# Substitutions in a nanobody directed at an Endozoicomonas MATH domain protein

Target, a MATH domain-containing protein from Endozoicomonas: MKVWRFKILVGYCFALFANLLLSSDGFAFSDTEKRITSLKLMMHAKVSTLKHHNVRLLWKIEGYTQKMLDAITGRKTAIYSPPIYTSPFGYQFRAKLYLNGDGLGQGTHLSLFFVLMKGDYDEFLPWPFQKKITMTLIDQANAGNVTDAFFSDPCSSSFQKPVSDMNIAIGIPTFLPLSTVDKMDNRQFIKDDTLFIQLNVD

Starting binder, a nanobody (VHH) of 118 residues: QVQLVESGGGLVQAGGSLRLSCAASGSIFSNLDVGWYRQAPGKQRDFLAVITYKGETVYADSVKGRFTISRDNAKNTAYLQMNSLKVEDTAVYYCAAEERYLESVVYWGQGTQVTVSS

Predicted structure:
């Protein structure tokens, strides 16, 4: 794990700085000051480690044309990503996408949802689920992704401990207009019949 | 629970204009997507327009250029401005709303009659 290297490097830089400051006054620092400094460095490293547990789901969707036809005809209105865990002993979730939309987005928008799933470790996790969920449609021409985000709502049943395989999906029914999916100025979301959806859970 | 009340319907002569209003209550209006639909006797309910919580709009091809959807978040109200009305625009017009992050939960108004005479 790279936390050890960061801890050593920060400690080394701090020690050099402290040595420069003390070179003229003769080393009056107590062991308590060194221990406080070490605790601050360890706390910084732990915070950085927790931030690195931000999970990114990158969902490659092939066969866009057939999947859109299936959505339009009603044969398969929605598709799901593979399930993923937020951490080794974390929450289980997946993405749900309606290529021809759902609700007020039906026929006009891509509708994109987060689905919290029953996970193996739910008895050991805090509930309700409290995370920021960021949803991205990747621009394969690198001119500008489409991104939106929301915080989990502790009052929503979608973020409570699951009692069935999947909670009710929650997300953005009007994520992106269908009129812009295939053709945007210098942006390209569909390339080689493929699109990429990204979910970040912080 | 979101409640929607349409107003502004009535009788209008072909070529005329009418403005429909949809007043919403029971939710934070700025979190709602709002749409307008219509249903003529013996026909399916047709999509007309939607305005998202971000103010983005999408129109059905049949009304593009004649109808304009808008919203006033301070008044918790969405509007449908209908210009160049035709006899075939005669229908019951419905407001619909959806909270931006809930799957498949759509609220409907009671509808308002619009009748276009030749």
């Amino acid at each position: 794990m790279k936390v050890w290297r960061f801890k050593i490097l920060v400690g080394y830089c701090f020690a050099l700085f402290a040595n420069l400051l003390l070179s003229s006054d003769g080393f009056a620092f107590s062991d308590t000051e060194k221990r406080i400094t070490s605790l601050k460095l360890m706390m910084h490293a732990k915070v950085s480690t927790l931030k690195h547990h931000n999970v990114r789901l990158l969902w490659k969707i092939e066969g866009y044309t057939q999947k859109m036809l299936d959505a339009i005809t009603g044969r398969k209105t929605a598709i799901y990503s593979p399930p993923i865990y937020t951490s080794p002993f974390g929450y289980q979730f997946r993405a749900k996408l309606y290529l021809n939309g759902d609700g007020l987005g039906q026929g006009t928008h891509l509708s994109l949802f987060f689905v919290l799933m029953k996970g193996d470790y739910d008895e050991f996790l805090p509930w309700p689920f409290q995370k920021k969920i960021t949803m991205t449609l990747i621009d394969q021409a690198n001119a500008g992704n489409v991104t939106d985000a929301f915080f989990s709502d502790p009052c929503s049943s979608s973020f409570q401990k699951p009692v069935s395989d999947m909670n009710i999906a929650i997300g953005i029914p009007t994520f992106l207009p269908l009129s812009t999916v295939d053709k945007m100025d210098n942006r390209q979301f569909i390339k080689d019949d493929t699109l990429f959806i990204q979910l970040n859970v912080d | 629970q979101v409640q929607l009340v349409e107003s502004g319907g009535g009788l209008v002569q072909a070529g005329g204009s009418l403005r429909l209003s949809c007043a919403a209550s029971g939710s934070i209006f700025s979190n709602l997507d709002v749409g307008w639909y219509r249903q003529a006797p013996g026909k399916q309910r047709d999509f007309l327009a939607v305005i998202t919580y971000k103010g983005e709009t999408v129109y059905a091809d049949s009304v593009k250029g004649r109808f304009t959807i808008s919203r006033d978040n301070a008044k918790n109200t969405a509007y449908l401005q209908m210009n160049s009305l035709k006899v075939e625009d005669t229908a019951v017009y419905y407001c619909a709303a959806e909270e931006r992050y809930l799957e498949s939960v759509v609220y409907w108004g009671q509808g308002t009659q619009v009748t276009v005479s030749s």

The modeled site combined target strand residues, including H109 and D148, with loops around D102–L104 and I170–T174. The nanobody met it with all three CDRs and part of its framework. Numbering is sequential along each chain rather than by an antibody scheme, and substitutions always refer to the binder.

All structures and binding effects described here were computed, and none was measured. Each mutant was made from, and compared with, the current lead, meaning the best design up to that point.

## CDR3 and CDR1 along the target's loops

For the Y101F mutant, the interface was predicted to bind about as well as before. In CDR3, Y101 had rested against target I170 and formed a backbone-to-backbone hydrogen bond with target G171. Phenylalanine kept both and also reached target F150. The hydroxyl appeared dispensable in this pose, but removing it brought no clear gain, so the starting design remained the current lead.

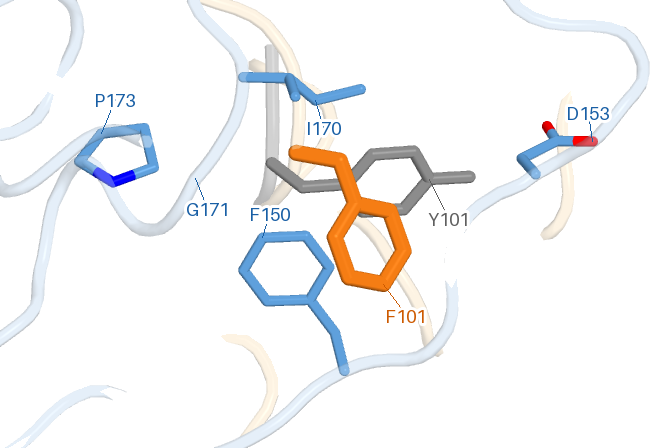
Y101F near target F150, I170 and G171, with the old side chain in gray, the new one in orange and target residues in blue. Only one of the repeated predictions is pictured each time, with dashes for its possible hydrogen bonds; the description keeps to bonds found in a majority of the models.

D33W seemed to hurt predicted binding severely. The CDR1 aspartate had lain against target T174 and hydrogen-bonded to it, whereas the tryptophan mutant could not be placed reliably on the target. A large indole may simply not have fitted where a short polar group had been.

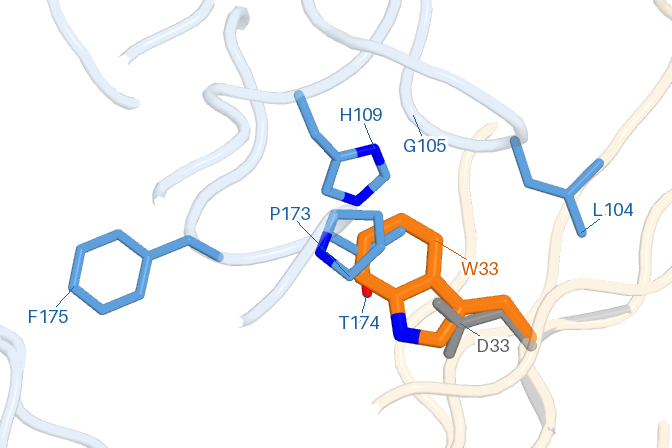
D33W, laid onto the earlier pose, near target L104, H109, P173 and T174.

When S104I was modeled, the complex was strongly destabilized. S104 in CDR3 had hydrogen-bonded to target D102 through both its side chain and its backbone. With isoleucine, no trustworthy binding pose emerged. Replacing a hydroxyl with branched hydrocarbon plausibly deprived the target's carboxylate of a partner and crowded it as well.

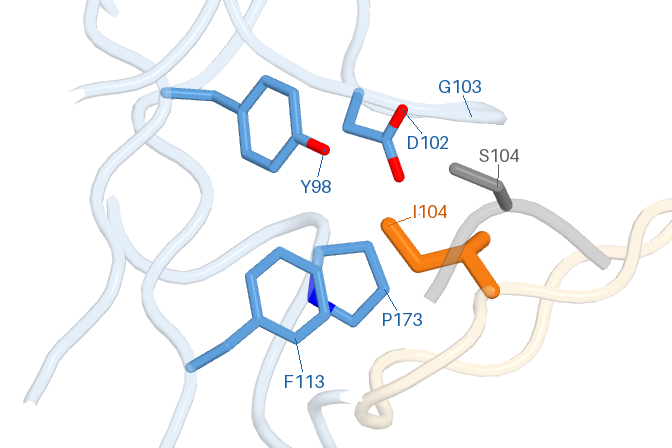
S104I, laid onto the earlier pose, near target Y98, D102 and G103.

The R100M mutant was predicted to bind worse. This CDR3 arginine had only grazed target D148–F150 and G171–P173. Methionine brushed just the latter stretch, while binder V58 gained contact with target P177. Such faint contacts explain little, though a positive charge near the acidic target D148 may have helped even without a steady bond.

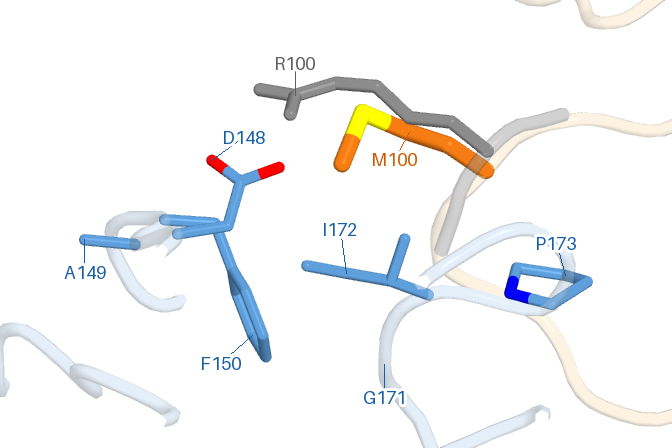
R100M near target D148, F150, I172 and P173.

D33L appeared to weaken binding in the model. Leucine sat against target P173 and T174, but could not make the aspartate's hydrogen bond to T174. The added nonpolar contact apparently did not repay that loss. The starting design was still the current lead.

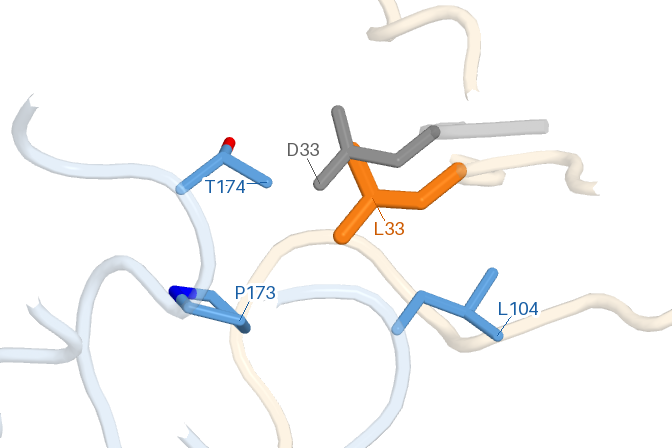
D33L near target L104, P173 and T174.

## CDR2 and the neighboring loops

Modeling K54N gave a less stable complex. K54 in CDR2 had formed a salt bridge with target D148, and the shorter, neutral asparagine made no lasting contact with the target. As with R100M, the result suggested that positive charge was useful on this side of the site.

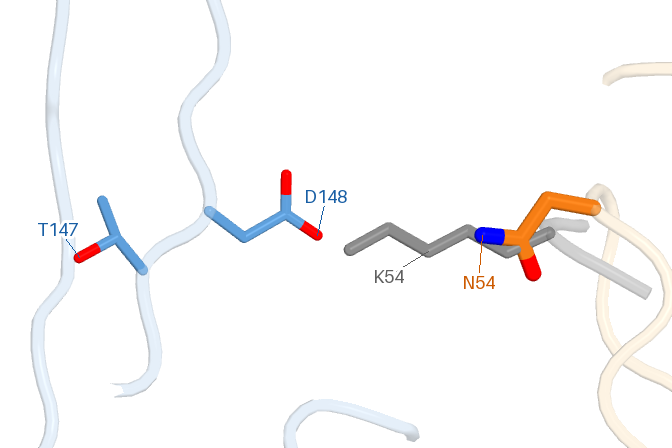
K54N near target T147 and D148.

With G35D, the interface was expected to bind far worse. G35 in CDR1 had lightly touched target L104, and the aspartate mutant yielded no dependable pose. Glycine has no side chain to accommodate, so the substitution probably forced both bulk and charge into a tight space beside a hydrophobic residue.

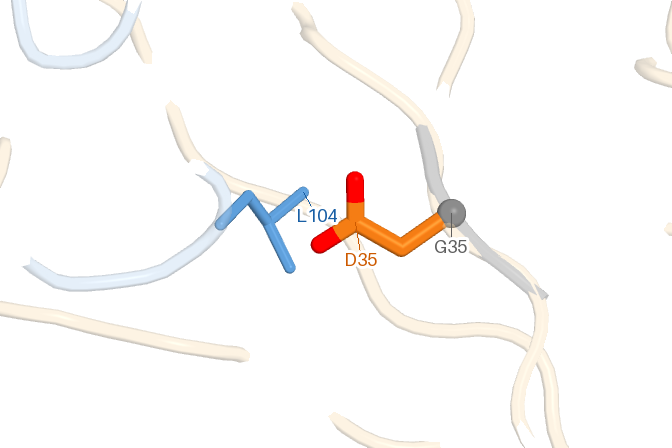
G35D, laid onto the earlier pose, near target L104.

T52N and S104D together seemed to hurt predicted binding. In CDR2, asparagine lay against target T174 just as threonine had, and binder V58 picked up target P177. Binder D104 kept the backbone hydrogen bond to target D102, but exchanged the serine's side-chain bond for a close approach of like charges. Repulsion was a plausible cause, although neither substitution was tested alone. The current lead stayed unchanged.

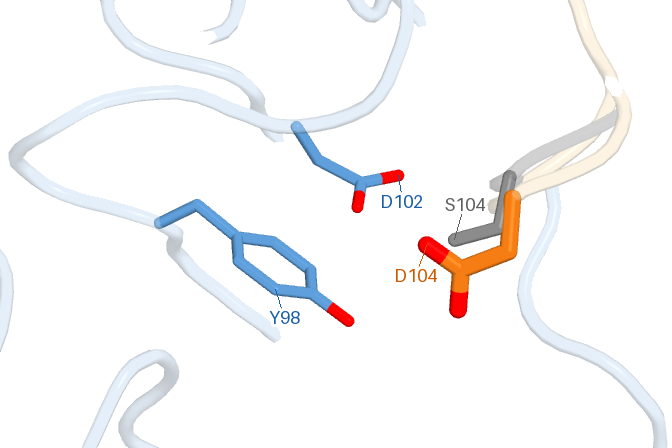
S104D from the T52N/S104D mutant, near target Y98 and D102.

## CDR3 between target D102 and G171

When E103Q was modeled, the complex was stabilized. The glutamate had looked well connected, with a salt bridge to target K96, a hydrogen bond to target Y98 and packing that extended to target F113 and A169. It had also been close to the negative charge of target D102. Glutamine held no steady contact, and binder S104 lost its backbone bond to D102.

The contact losses do not account for the gain. One reading is that repulsion, together with the cost of stripping water from a carboxylate, had outweighed the glutamate's interactions. The E103Q mutant became the current lead.

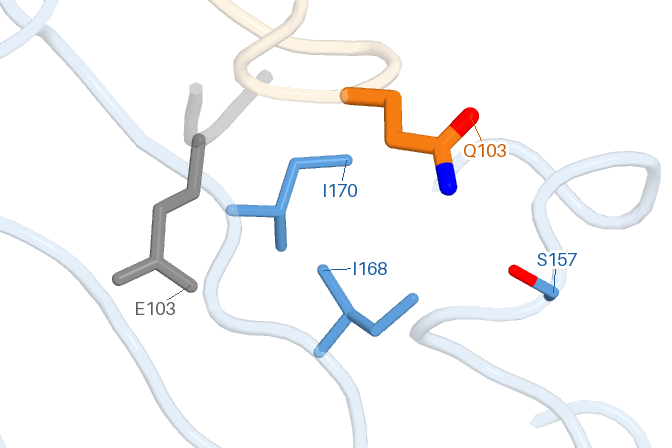
E103Q, with the old binder laid onto the new pose, near target S157, I168 and I170.

For the E98S/L102S mutant, the interface was predicted to bind better. Binder E98 had lain against target G103, L104 and P173 and hydrogen-bonded to the L104 backbone; serine retained only the packing on L104. Binder L102 had scarcely reached target S158 and I170, whereas S102 formed a backbone-to-backbone hydrogen bond with target G171.

Other binder residues gained contacts too: V50 met target L104, Y101 hydrogen-bonded to target D148, and Q103 settled against target I170. The smaller side chains may have let CDR3 seat differently, but their separate contributions were not resolved. Both were carried forward with E103Q in the new current lead.

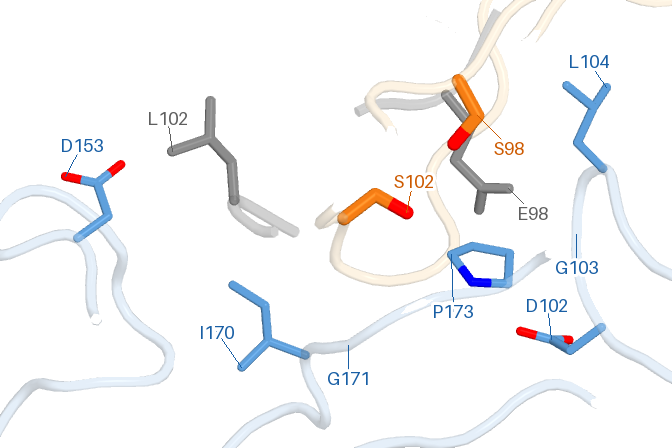
E98S and L102S near target G103, L104, I170, G171 and P173.

S102D seemed very damaging to predicted binding. The serine's backbone bond to target G171 disappeared, and the aspartate only skimmed target I168. Binder Y101 lost its hydrogen bonds to target D148 and the A149 backbone, and binder V50 left target L104. Binder K54 regained a salt bridge with target D148 that the current lead lacked, and V58 met target P177, but these did not compensate. A charge at 102 apparently disturbed the seating of the loop.

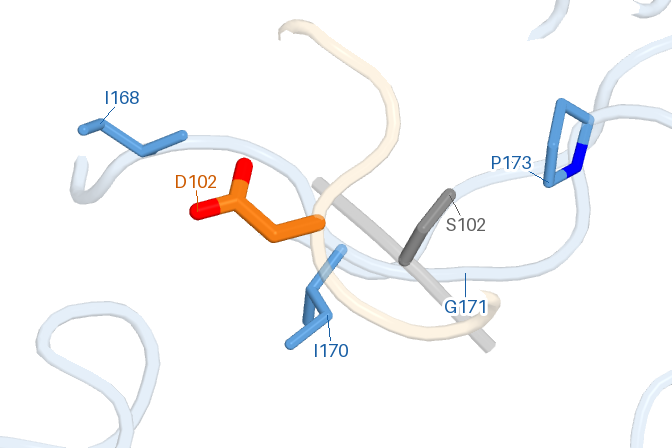
S102D near target I168, I170, G171 and P173.

Modeled together, S102D and S104N greatly destabilized the complex. This time binder D102 traded the G171 bond for a salt bridge with target K96, hydrogen bonds to target Y98 and A169, and packing that included target F113. Binder N104 only grazed target D102 and G103, giving up the serine's hydrogen bond to D102 and its contact with F113.

Binder K54 and V58 made the same gains as with S102D alone, while Y101 exchanged its hydrogen bonds for contact with target I170, which Q103 left. The new aspartate occupied much the same site as E103 once had, again suggesting that a well-connected carboxylate there need not pay off. Neither substitution was kept.

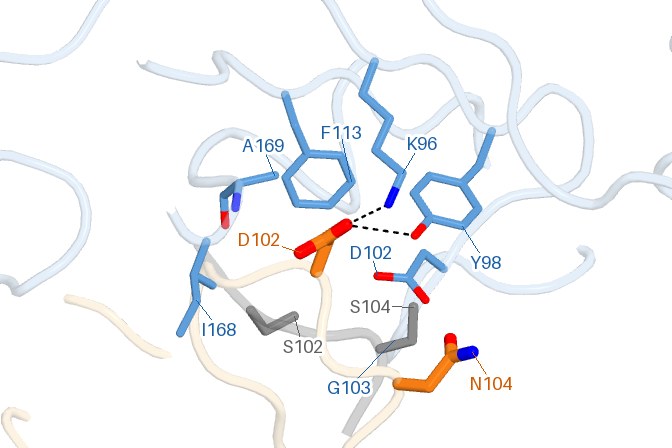
S102D and S104N, with the old binder laid onto the new pose, near target K96, Y98, D102, F113 and A169.

## CDR1 and CDR3 around target T174 and D148

The D33M mutant was predicted to bind much more weakly. The aspartate had still been hydrogen-bonded to target T174, and with methionine the model found no convincing pose. Like leucine and tryptophan, methionine was larger and lacked a short polar group to offer the threonine.

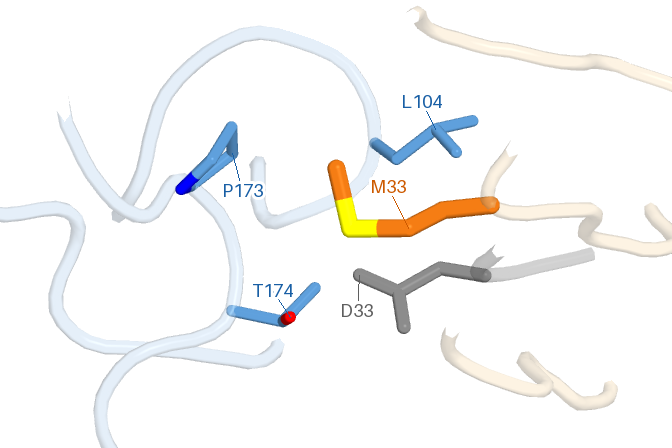
D33M near target L104, P173 and T174.

Y101R appeared to harm binding badly in the model. In the current lead, the tyrosine had packed against target F150 and I172 while hydrogen-bonding to target D148 and the A149 backbone. Arginine made only glancing contact with target A169 and I170, and the pose shifted. Binder S98, S102 and Q103 lost their respective contacts with target L104, G171 and I170, although the K54 and V58 contacts returned. Since phenylalanine had been tolerated in the starting design, the aromatic ring was probably what mattered most.

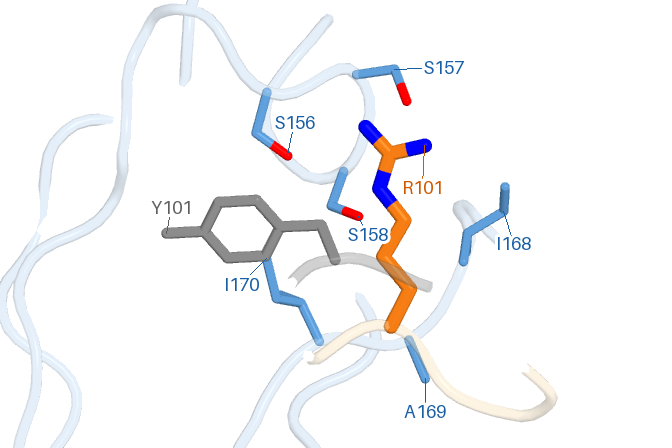
Y101R, with the old binder laid onto the new pose, near target S158, I168, A169 and I170.

When D33M and S98A were modeled together, the complex was heavily destabilized. The original side chains had contacted target T174 and L104, respectively, but the mutant's placement was too uncertain to assign new contacts. D33M alone had already caused a large decline, so little could be learned about alanine at 98.

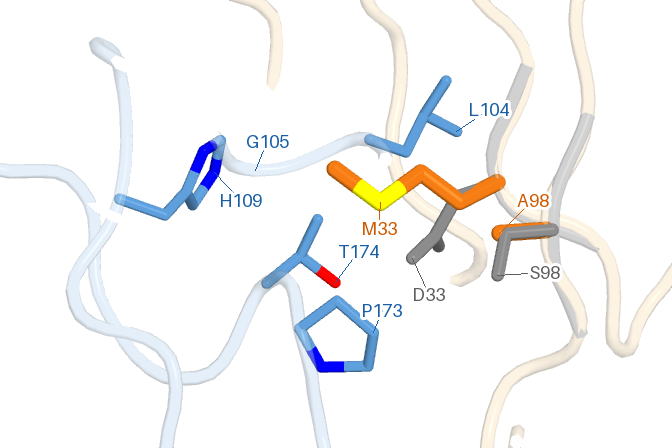
D33M and S98A, laid onto the earlier pose, near target L104, P173 and T174.

For the S102D/Q103Y mutant, the interface was expected to bind far worse. Binder S102 had supplied the backbone bond to target G171, while Q103 had hydrogen-bonded to target S156 and S158 and lain against I168 and I170. No reliable pose remained. Tyrosine may have fitted poorly, but S102D alone was damaging enough to explain the result. The current lead still carried only E98S, L102S and E103Q.

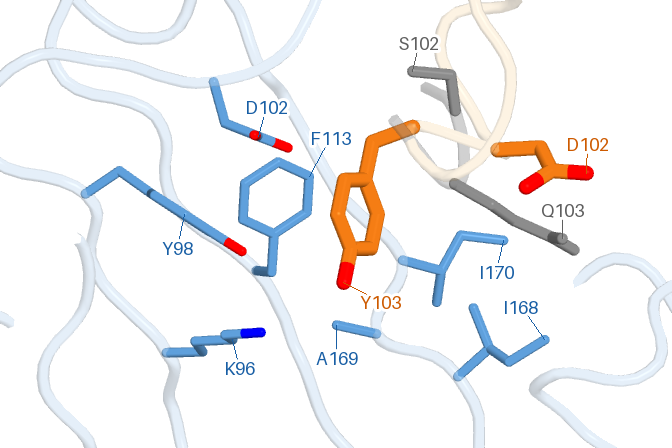
S102D and Q103Y near target K96, Y98, D102, F113, I168 and I170.

D33S seemed to help predicted binding. Serine kept the hydrogen bond to target T174 while giving up the aspartate's packing against it, and binder R100 gained a salt bridge with target D148. Together with the larger residues tried here, this suggested that position 33 needed a small hydrogen-bonding group and no negative charge. D33S joined the current lead.

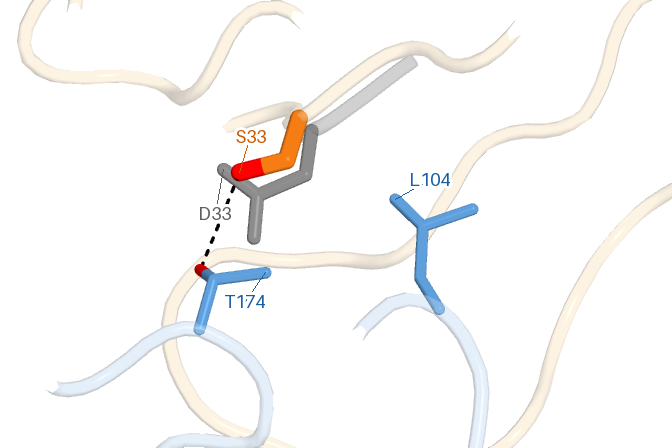
D33S near target L104 and T174.

Modeling S33Q with R100M left the complex far less stable. S33 had hydrogen-bonded to target T174 and R100 had paired with target D148, and without them no credible pose was found. Glutamine may have been too long despite its polarity, and methionine could not form the salt bridge, but the blame could not be divided. Both substitutions were dropped.

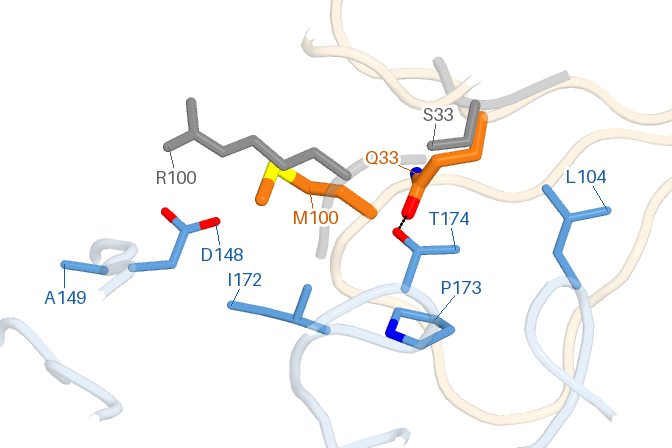
S33Q and R100M near target L104, D148, P173 and T174.

## The interface as a whole

The best design carried D33S, E98S, L102S and E103Q. It was predicted to bind far better than the starting nanobody, with a confidently modeled interface.

Final sequence: QVQLVESGGGLVQAGGSLRLSCAASGSIFSNLSVGWYRQAPGKQRDFLAVITYKGETVYADSVKGRFTISRDNAKNTAYLQMNSLKVEDTAVYYCAASERYSQSVVYWGQGTQVTVSS

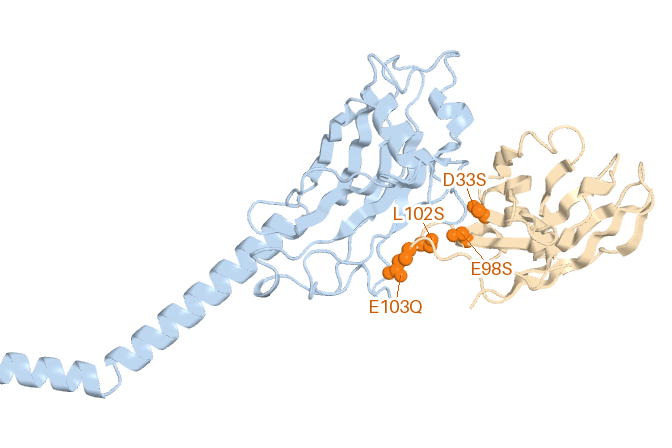
The whole final complex, with the target in pale blue, the binder in pale orange and side chains that differ from the start as orange spheres.

The predictions favored a CDR3 with an aromatic residue at 101 against target F150 and I172, and a positive residue at 100 beside target D148. They favored serine at 102, with its backbone bonded to target G171, and neutral glutamine at 103, which in the final model reached target S157, S158, I168 and I170. Position 104 suited a small hydrogen-bond donor facing target D102. Serine at 98, supported only in combination with S102, joined binder V50 and V106 around target L104.

Outside CDR3, the models preferred a small polar residue at 33 for target T174 and glycine over aspartate at 35. Binder Y53 hydrogen-bonded to target D148, T52 rested against target T174, and F47 and V58 covered target T108. Lysine at 54 outperformed asparagine in the starting design, though its salt bridge was absent from the final model.

The predictions disfavored bulk at 33, losing the serine at 104 or the ring at 101, and removing positive charge near target D148. They also disfavored acidic side chains at binder positions 102–104, even where those formed attractive-looking salt bridges.